# Substitutions in a minibinder against a HicA family toxin

The target was a type II toxin-antitoxin system HicA family toxin from Chloroflexota.

Target sequence: MALPSSQEAITALTKDGFRPKGKSKRGSHQVFAKKLPNETRNVVVPLGKKEIPRGTLGSMVRQAGPEARHLIGLLK

Starting binder: PKLSDDELMDLLEEIAYTALDSDDEKVKLEGVKRVRKAAKDNGLKLDIKADTATEFLMNILIIVANYYEEKEAQ

Here is the predicted structure of the unmutated complex.
């Protein structure tokens, strides 16, 4: 799969230990967070996308960090 | 600064969501400009490392989410 859906990205982030943070007011984006020993990492996920644009996916991966193996695996 | 913290965060959130909902890069760039002006006008220093307008605006939503989460924990 070249570009993942919103749901595929959420599934991957969840497997990487991220959980939703806050409530999306417009339903178009959701912040996910993972608490690490010395920091909290935050990733913004666009909702309702059949395919997340490549640039957006790149931004999400940078936000998630190198330990997010499942999210990174979606890049193939 | 004229806006309260709550008012500023609501404004930044509105700007960021509106810009991110658009596929138009000009709209996204205007959103970045509006966020920077609103933050400057209200004394909020933004320490955001972003390569694109989309990444910048996503970081604004994170800042707002952290603000509201901290308020709810009180």
């Amino acid at each position: 799969m070249a570009l993942p859906s919103s749901q595929e990205a959420i599934t991957a982030l969840t497997k990487d230990g991220f959980r939703p943070k806050g409530k999306s007011k417009r339903g178009s984006h959701q912040v996910f967070a993972k608490k690490l020993p010395n920091e909290t990492r935050n990733v913004v996920v666009p909702l309702g996308k059949k395919e997340i644009p490549r640039g957006t996916l790149g931004s999400m991966v940078r936000q998630a960090g190198p330990e997010a193996r499942h999210l990174i695996g979606l890049l193939k | 600064p004229k806006l309260s913290d709550d008012e500023l965060m609501d404004l930044l959130e509105e700007i960021a969501y509106t810009a991110l909902d658009s596929d138009d890069e000009k709209v996204k760039l205007e959103g970045v400009k509006r966020v920077r002006k609103a933050a400057k006008d209200n004394g909020l220093k933004l320490d955001i490392k972003a390569d694109t307008a989309t990444e910048f605006l996503m970081n604004i939503l994170i800042i707002v989410a952290n603000y509201y989460e901290e308020k709810e924990a009180q």

All structures and effects of sequence changes were predicted by computation, not measured.

## L20R/E55K

L20R/E55K was predicted to destabilize the complex greatly relative to the starting binder, the initial baseline. Binder Leu20, on helix 1, had rested against target His29, and Glu55, on helix 3, had formed a salt bridge with target Arg62. No reliable pose emerged. Repulsion between Lys55 and Arg62 was plausible, but neither substitution was isolated.

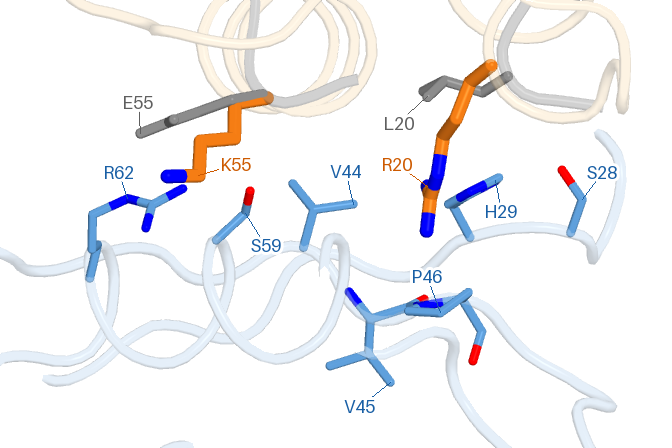
L20R/E55K overlaid on the baseline pose, with old side chains gray, new ones orange and target residues, including His29 and Arg62, blue. Each close-up shows one of several predicted models, with close polar atoms joined by dashes; the description keeps to bonds found in a majority of the models.

## D10M/L20Y/I62L

A large destabilization was also predicted for D10M/L20Y/I62L. In the baseline, binder Asp10 paired with target Lys25, Leu20 met His29, and Ile62 lay against the target's strand residues Val31, Asn42 and Val44. The design could not be placed confidently, so lost charge and altered packing both remained possible causes.

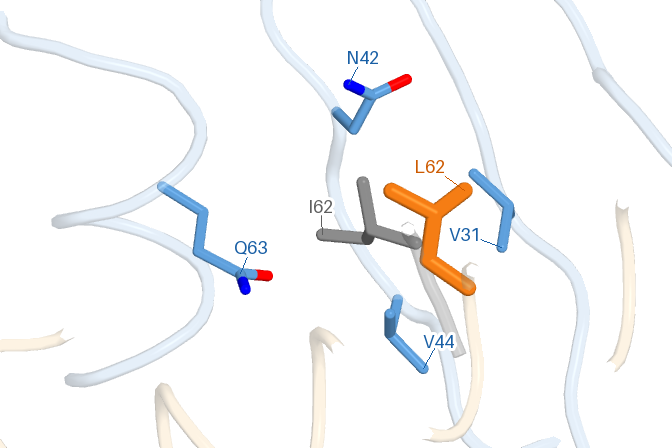
I62L beside target Val31, Asn42 and Val44.

## M58R

M58R alone was predicted to destabilize the complex severely. Binder Met58, on helix 3, had nestled against target Val44, Ser59 and Gln63. A charged group may have been hard to accommodate there in this baseline, although no dependable pose was available to show it.

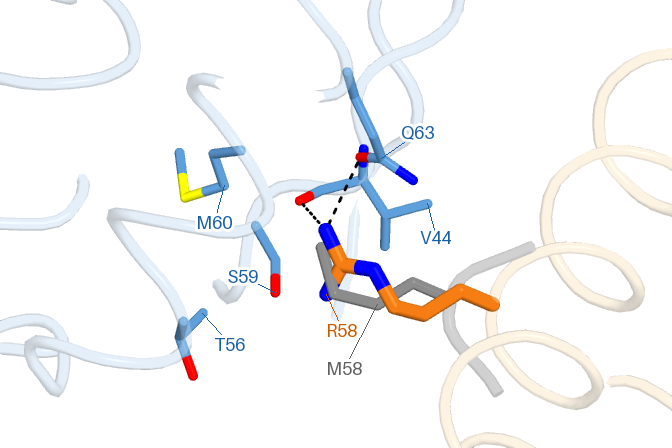
M58R near target Val44, Ser59 and Gln63.

## D21T/M58I/N66E

With D21T/M58I/N66E, the predicted complex was destabilized and the binder adopted a different pose. Binder Asp21 had engaged target Arg26 and Ser28; Glu66 now took those partners, replacing Asn66's hydrogen bond to target Lys21. Ile58 lay against target Lys21 and Val31, and Thr21 bonded backbone to backbone with target Thr40. Moving a carboxylate between helices may have encouraged the rearrangement.

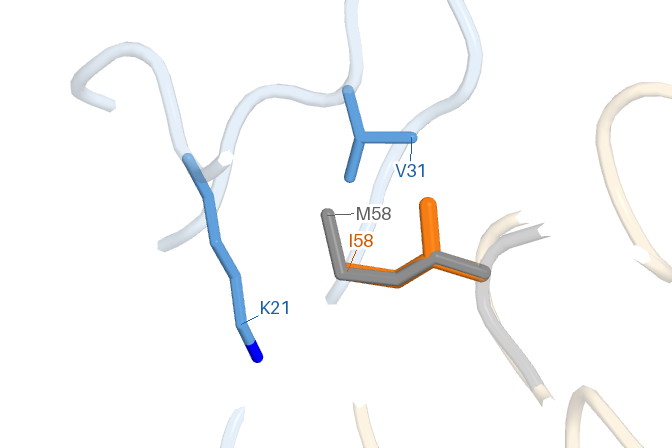
M58I near target Lys21 and Val31, with the old binder overlaid on the new pose.

## E55A/L61N/N66L

E55A/L61N/N66L strongly destabilized the modelled complex, leaving its pose uncertain. These helix 3 substitutions removed the groups that bonded to target Arg62 and Lys21, and put a polar amide where Leu61 had covered target His29 and Val44. Any of these changes could have contributed.

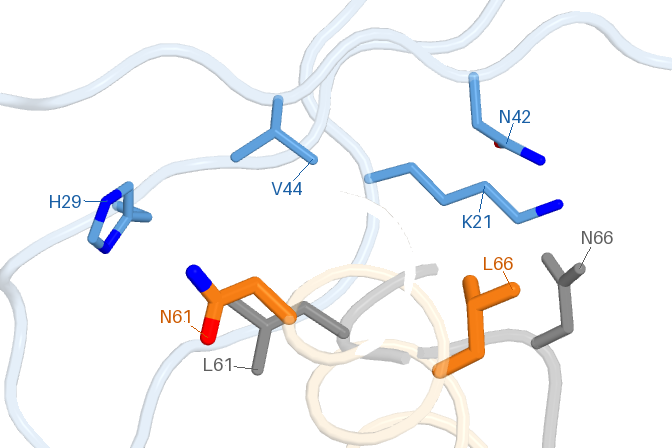
L61N and N66L with target Lys21, His29 and Val44.

## E69R

The prediction for E69R was a large destabilization. Binder Glu69, on helix 3, had lain alongside target Lys21 and formed a salt bridge with it. Arginine presumably turned that attraction into repulsion, though the resulting pose was too uncertain to interpret.

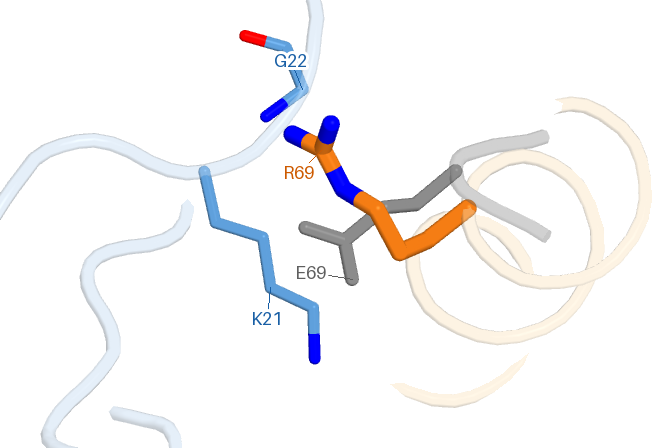
E69R beside target Lys21 and Gly22.

## E13I

E13I was predicted to destabilize the complex sharply. Binder Glu13, on helix 1, had supplied both packing and a salt bridge to Lys25 in a target loop. Isoleucine could not pair with that charge, which may have mattered in this baseline; no trustworthy pose remained.

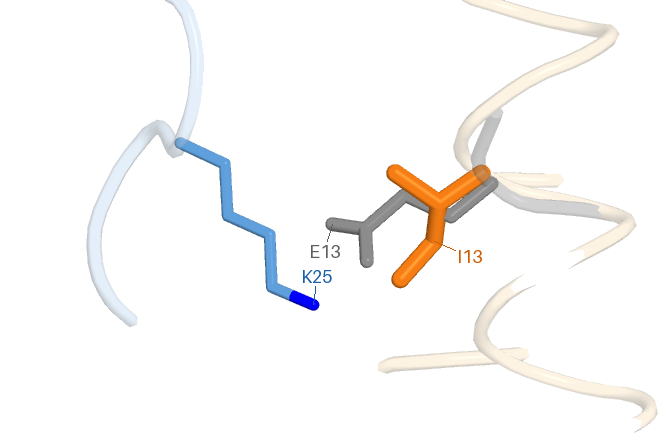
E13I overlaid on the baseline pose near target Lys25.

## E55D/E69R

Together, E55D/E69R destabilized the predicted complex. Binder Arg69 sat close to the like-charged target Lys21, and Leu20 lost contact with target His29. The shorter Asp55 kept the salt bridge to target Arg62 and added a hydrogen bond to Ser59, perhaps explaining why the penalty was smaller than for E69R alone.

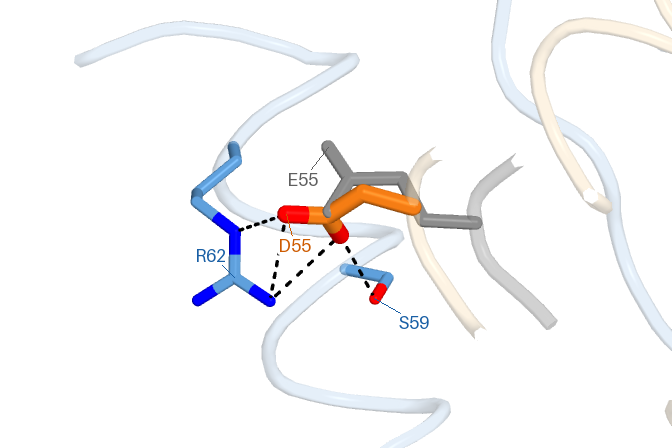
E55D with target Ser59 and Arg62.

## E13D/Y17F/E55K

E13D/Y17F/E55K was predicted to be highly destabilizing. It shortened the acid facing target Lys25, removed the hydroxyl from the ring lying against target Arg26 and His29, and reversed the charge opposite Arg62. Without a credible pose, contacts could not distinguish these effects.

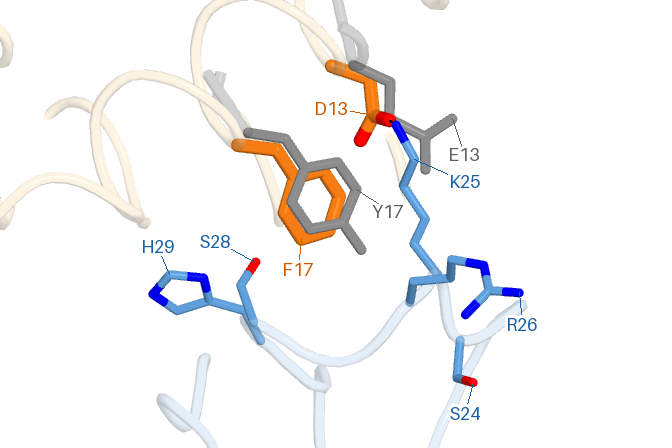
Y17F and E13D near target Lys25, Arg26 and His29.

## Y17E

Y17E was predicted to stabilize the complex greatly and became the baseline. Binder Tyr17, on helix 1, had simply leaned against target Arg26 and His29. Glu17 preserved that packing while adding a salt bridge to Arg26 and hydrogen bonds to target Ser24, Ser28 and the His29 backbone. A carboxylate apparently suited this basic stretch, rich in hydrogen-bond donors, better than an aromatic ring.

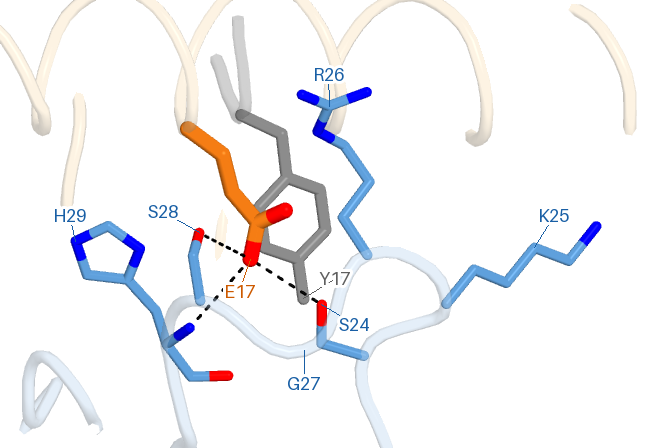
Y17E among target Ser24, Arg26, Ser28 and His29.

## M58R on the Y17E background

Added to the new baseline, M58R destabilized the computed complex. Binder Arg58 kept methionine's packing against target Val44 and Ser59 and gained hydrogen bonds to the Val44 backbone and Gln63. Elsewhere, binder Tyr68 reached target Lys23, but Asp10 lost its salt bridge to Lys25, and Glu17 shifted from Ser24 and Arg26 toward Gly27 and Ser28. The distant losses may have outweighed the gains.

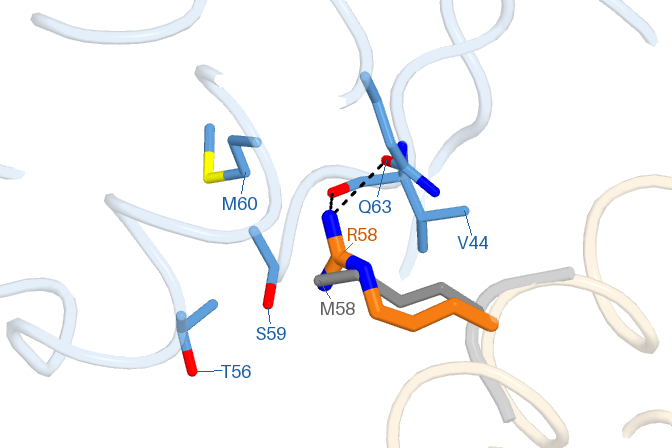
M58R alongside target Val44, Ser59 and Gln63.

## E17D

E17D left predicted stability about unchanged and was not kept. Binder Asp17 gave up the contacts with target Ser24 and Arg26 but hydrogen-bonded to Ser28 and His29, including the latter's backbone. This suggested that bonding around Ser28 and His29 mattered more than the salt bridge.

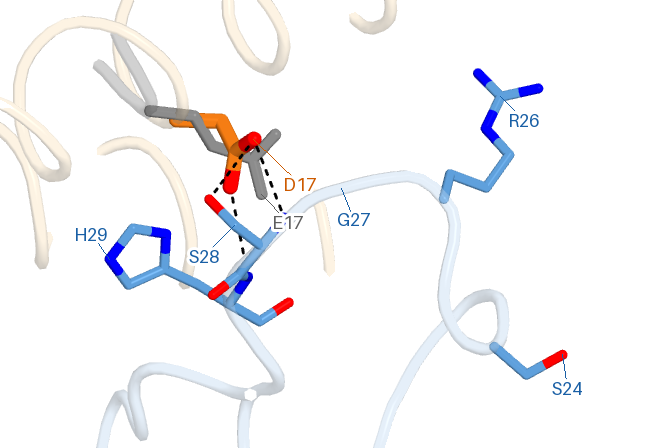
E17D near target Arg26, Ser28 and His29.

## D10N/E13K

Stabilization was predicted for D10N/E13K, and both substitutions entered the baseline. Binder Asn10 lost aspartate's salt bridge to target Lys25, while Lys13 bonded to the Arg26 backbone in place of glutamate's bond to Ser24. Glu17 exchanged its contacts with target Ser24 and Arg26 for Gly27 and the Ser28 backbone, and binder Asp21 gained a bond to Ser28. The benefit may have come from this reorganized grip on the loop.

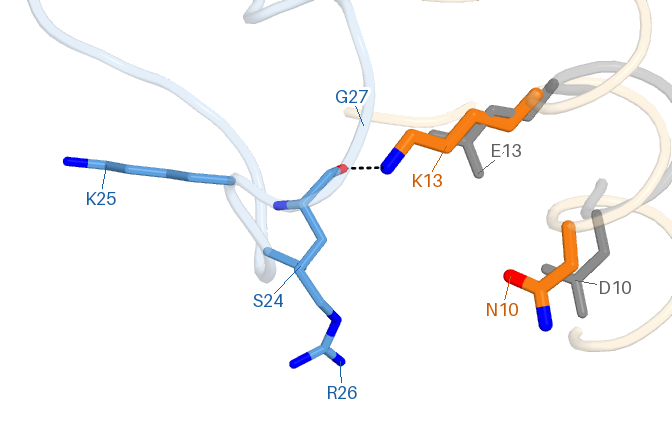
D10N/E13K beside target Ser24, Lys25 and Arg26.

## K13Q/L61I/E69D

K13Q/L61I/E69D was predicted to destabilize the complex. Binder Gln13 only grazed target Gly27, losing lysine's bond to the Arg26 backbone. Ile61 retained target Val44 but not His29, and Asp69 bonded to the target's Gly22 backbone instead of lying along Lys21. Reduced contact at any of these sites could have been responsible.

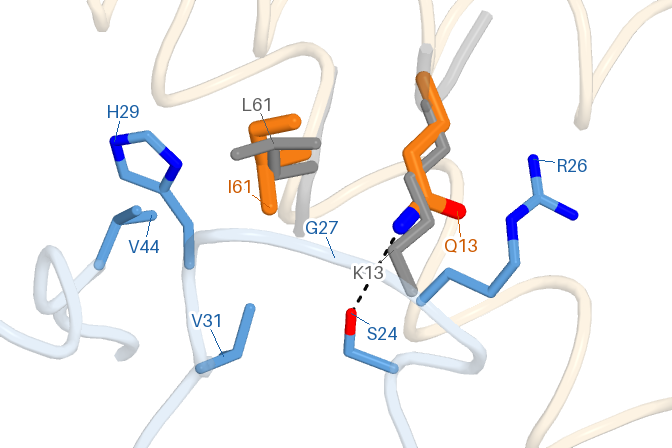
L61I and K13Q with target Arg26, Gly27, His29 and Val44.

## N10D/K49H/M58R

Predicted stability hardly moved with N10D/K49H/M58R, so the baseline stood. Neither binder position 10 nor loop position 49 touched the target consistently, before or after. Arg58 hydrogen-bonded to target Gln63 and the Val44 backbone, but of methionine's packing partners kept only Val44; binder Tyr68 also met target Gly22. Gains and losses may have cancelled.

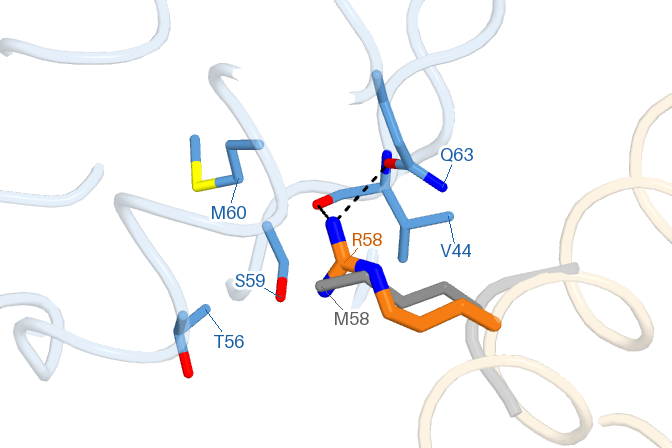
M58R facing target Val44, Ser59 and Gln63.

## N10D/T54D/M58R

N10D/T54D/M58R was predicted to stabilize the complex and was carried forward. Binder Thr54, on helix 3, had only brushed target Ser59, whereas Asp54 hydrogen-bonded to it. Arg58 retained methionine's packing against target Val44, Ser59 and Gln63 while bonding to the Val44 backbone and Gln63. The restored Asp10 made no lasting contact, and binder Leu20 left target His29. Comparison with the preceding design suggested that Asp54 helped accommodate arginine, although that design also differed at position 49.

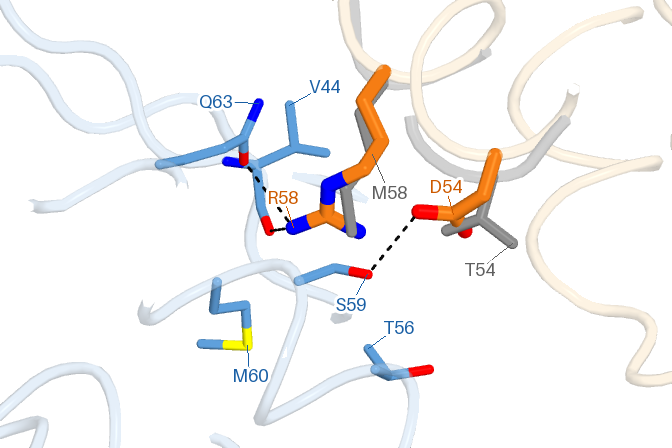
M58R and T54D near target Val44, Ser59 and Gln63.

## E17A/D21E

E17A/D21E destabilized the modelled complex dramatically, and no reliable pose survived. Alanine removed the carboxylate through which binder Glu17 had held the backbone of target Ser28 and His29, while D21E lengthened another side chain bonded to Ser28. Disruption of this network was a likely cause.

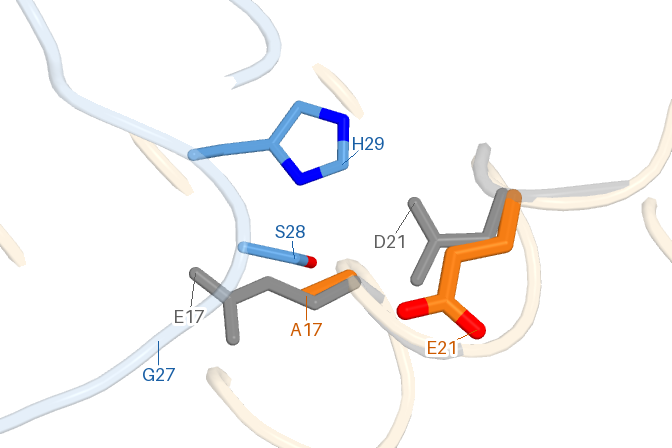
E17A/D21E overlaid on the baseline pose beside target Gly27, Ser28 and His29.

## I62E

For I62E, the prediction was destabilization. Binder Glu62 stayed against target Asn42 and bonded to Gln63, but lost isoleucine's packing against Val44. A new salt bridge between binder Asp21 and target Lys49 did not compensate, suggesting that this strand surface preferred a nonpolar partner.

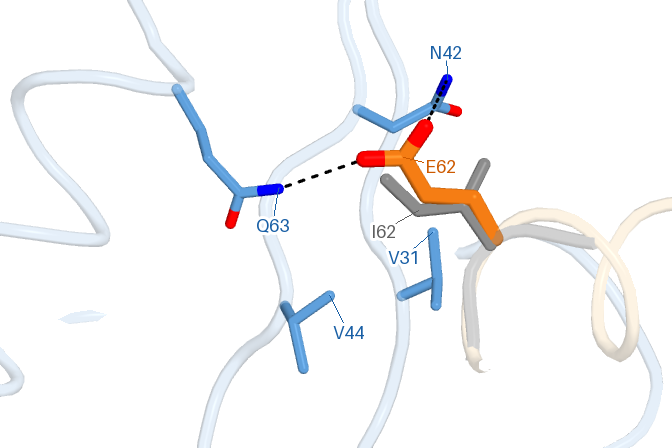
I62E with target Asn42, Val44 and Gln63.

## E13K/Y17E/T54D/M58R

The best design carried E13K/Y17E/T54D/M58R. Together these substitutions were predicted to stabilize the complex greatly relative to the start, with a confidently modelled interface.

Final binder: PKLSDDELMDLLKEIAETALDSDDEKVKLEGVKRVRKAAKDNGLKLDIKADTADEFLRNILIIVANYYEEKEAQ

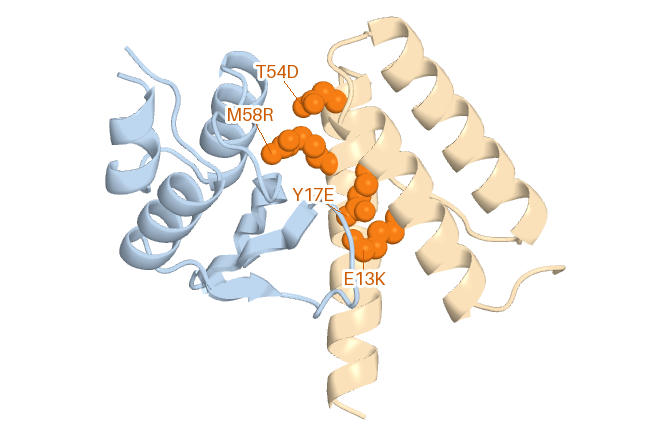
The whole final complex, with the target pale blue, the binder pale orange and side chains differing from the start as orange spheres.

On binder helix 1, the predictions favored an acid at position 17, either glutamate or aspartate, hydrogen-bonded to target Ser28 and His29, with Asp21 also bonding to Ser28. On helix 3, they favored nonpolar Leu61, Ile62 and Ala65 over the target's strands, and Asn66 and Glu69 beside target Lys21. Asp54 and Arg58 together supplied hydrogen bonds to target Ser59, Gln63 and the Val44 backbone.

The predictions argued against arginine at binder position 69, glutamate at 62 and, from combined substitutions only, lysine at 55 or alanine at 17. Positions 13 and 58 depended on context: isoleucine at 13 and arginine at 58 were each strongly disfavored in the starting binder, yet lysine at 13 and that same arginine belonged to favored combinations once Glu17 was present.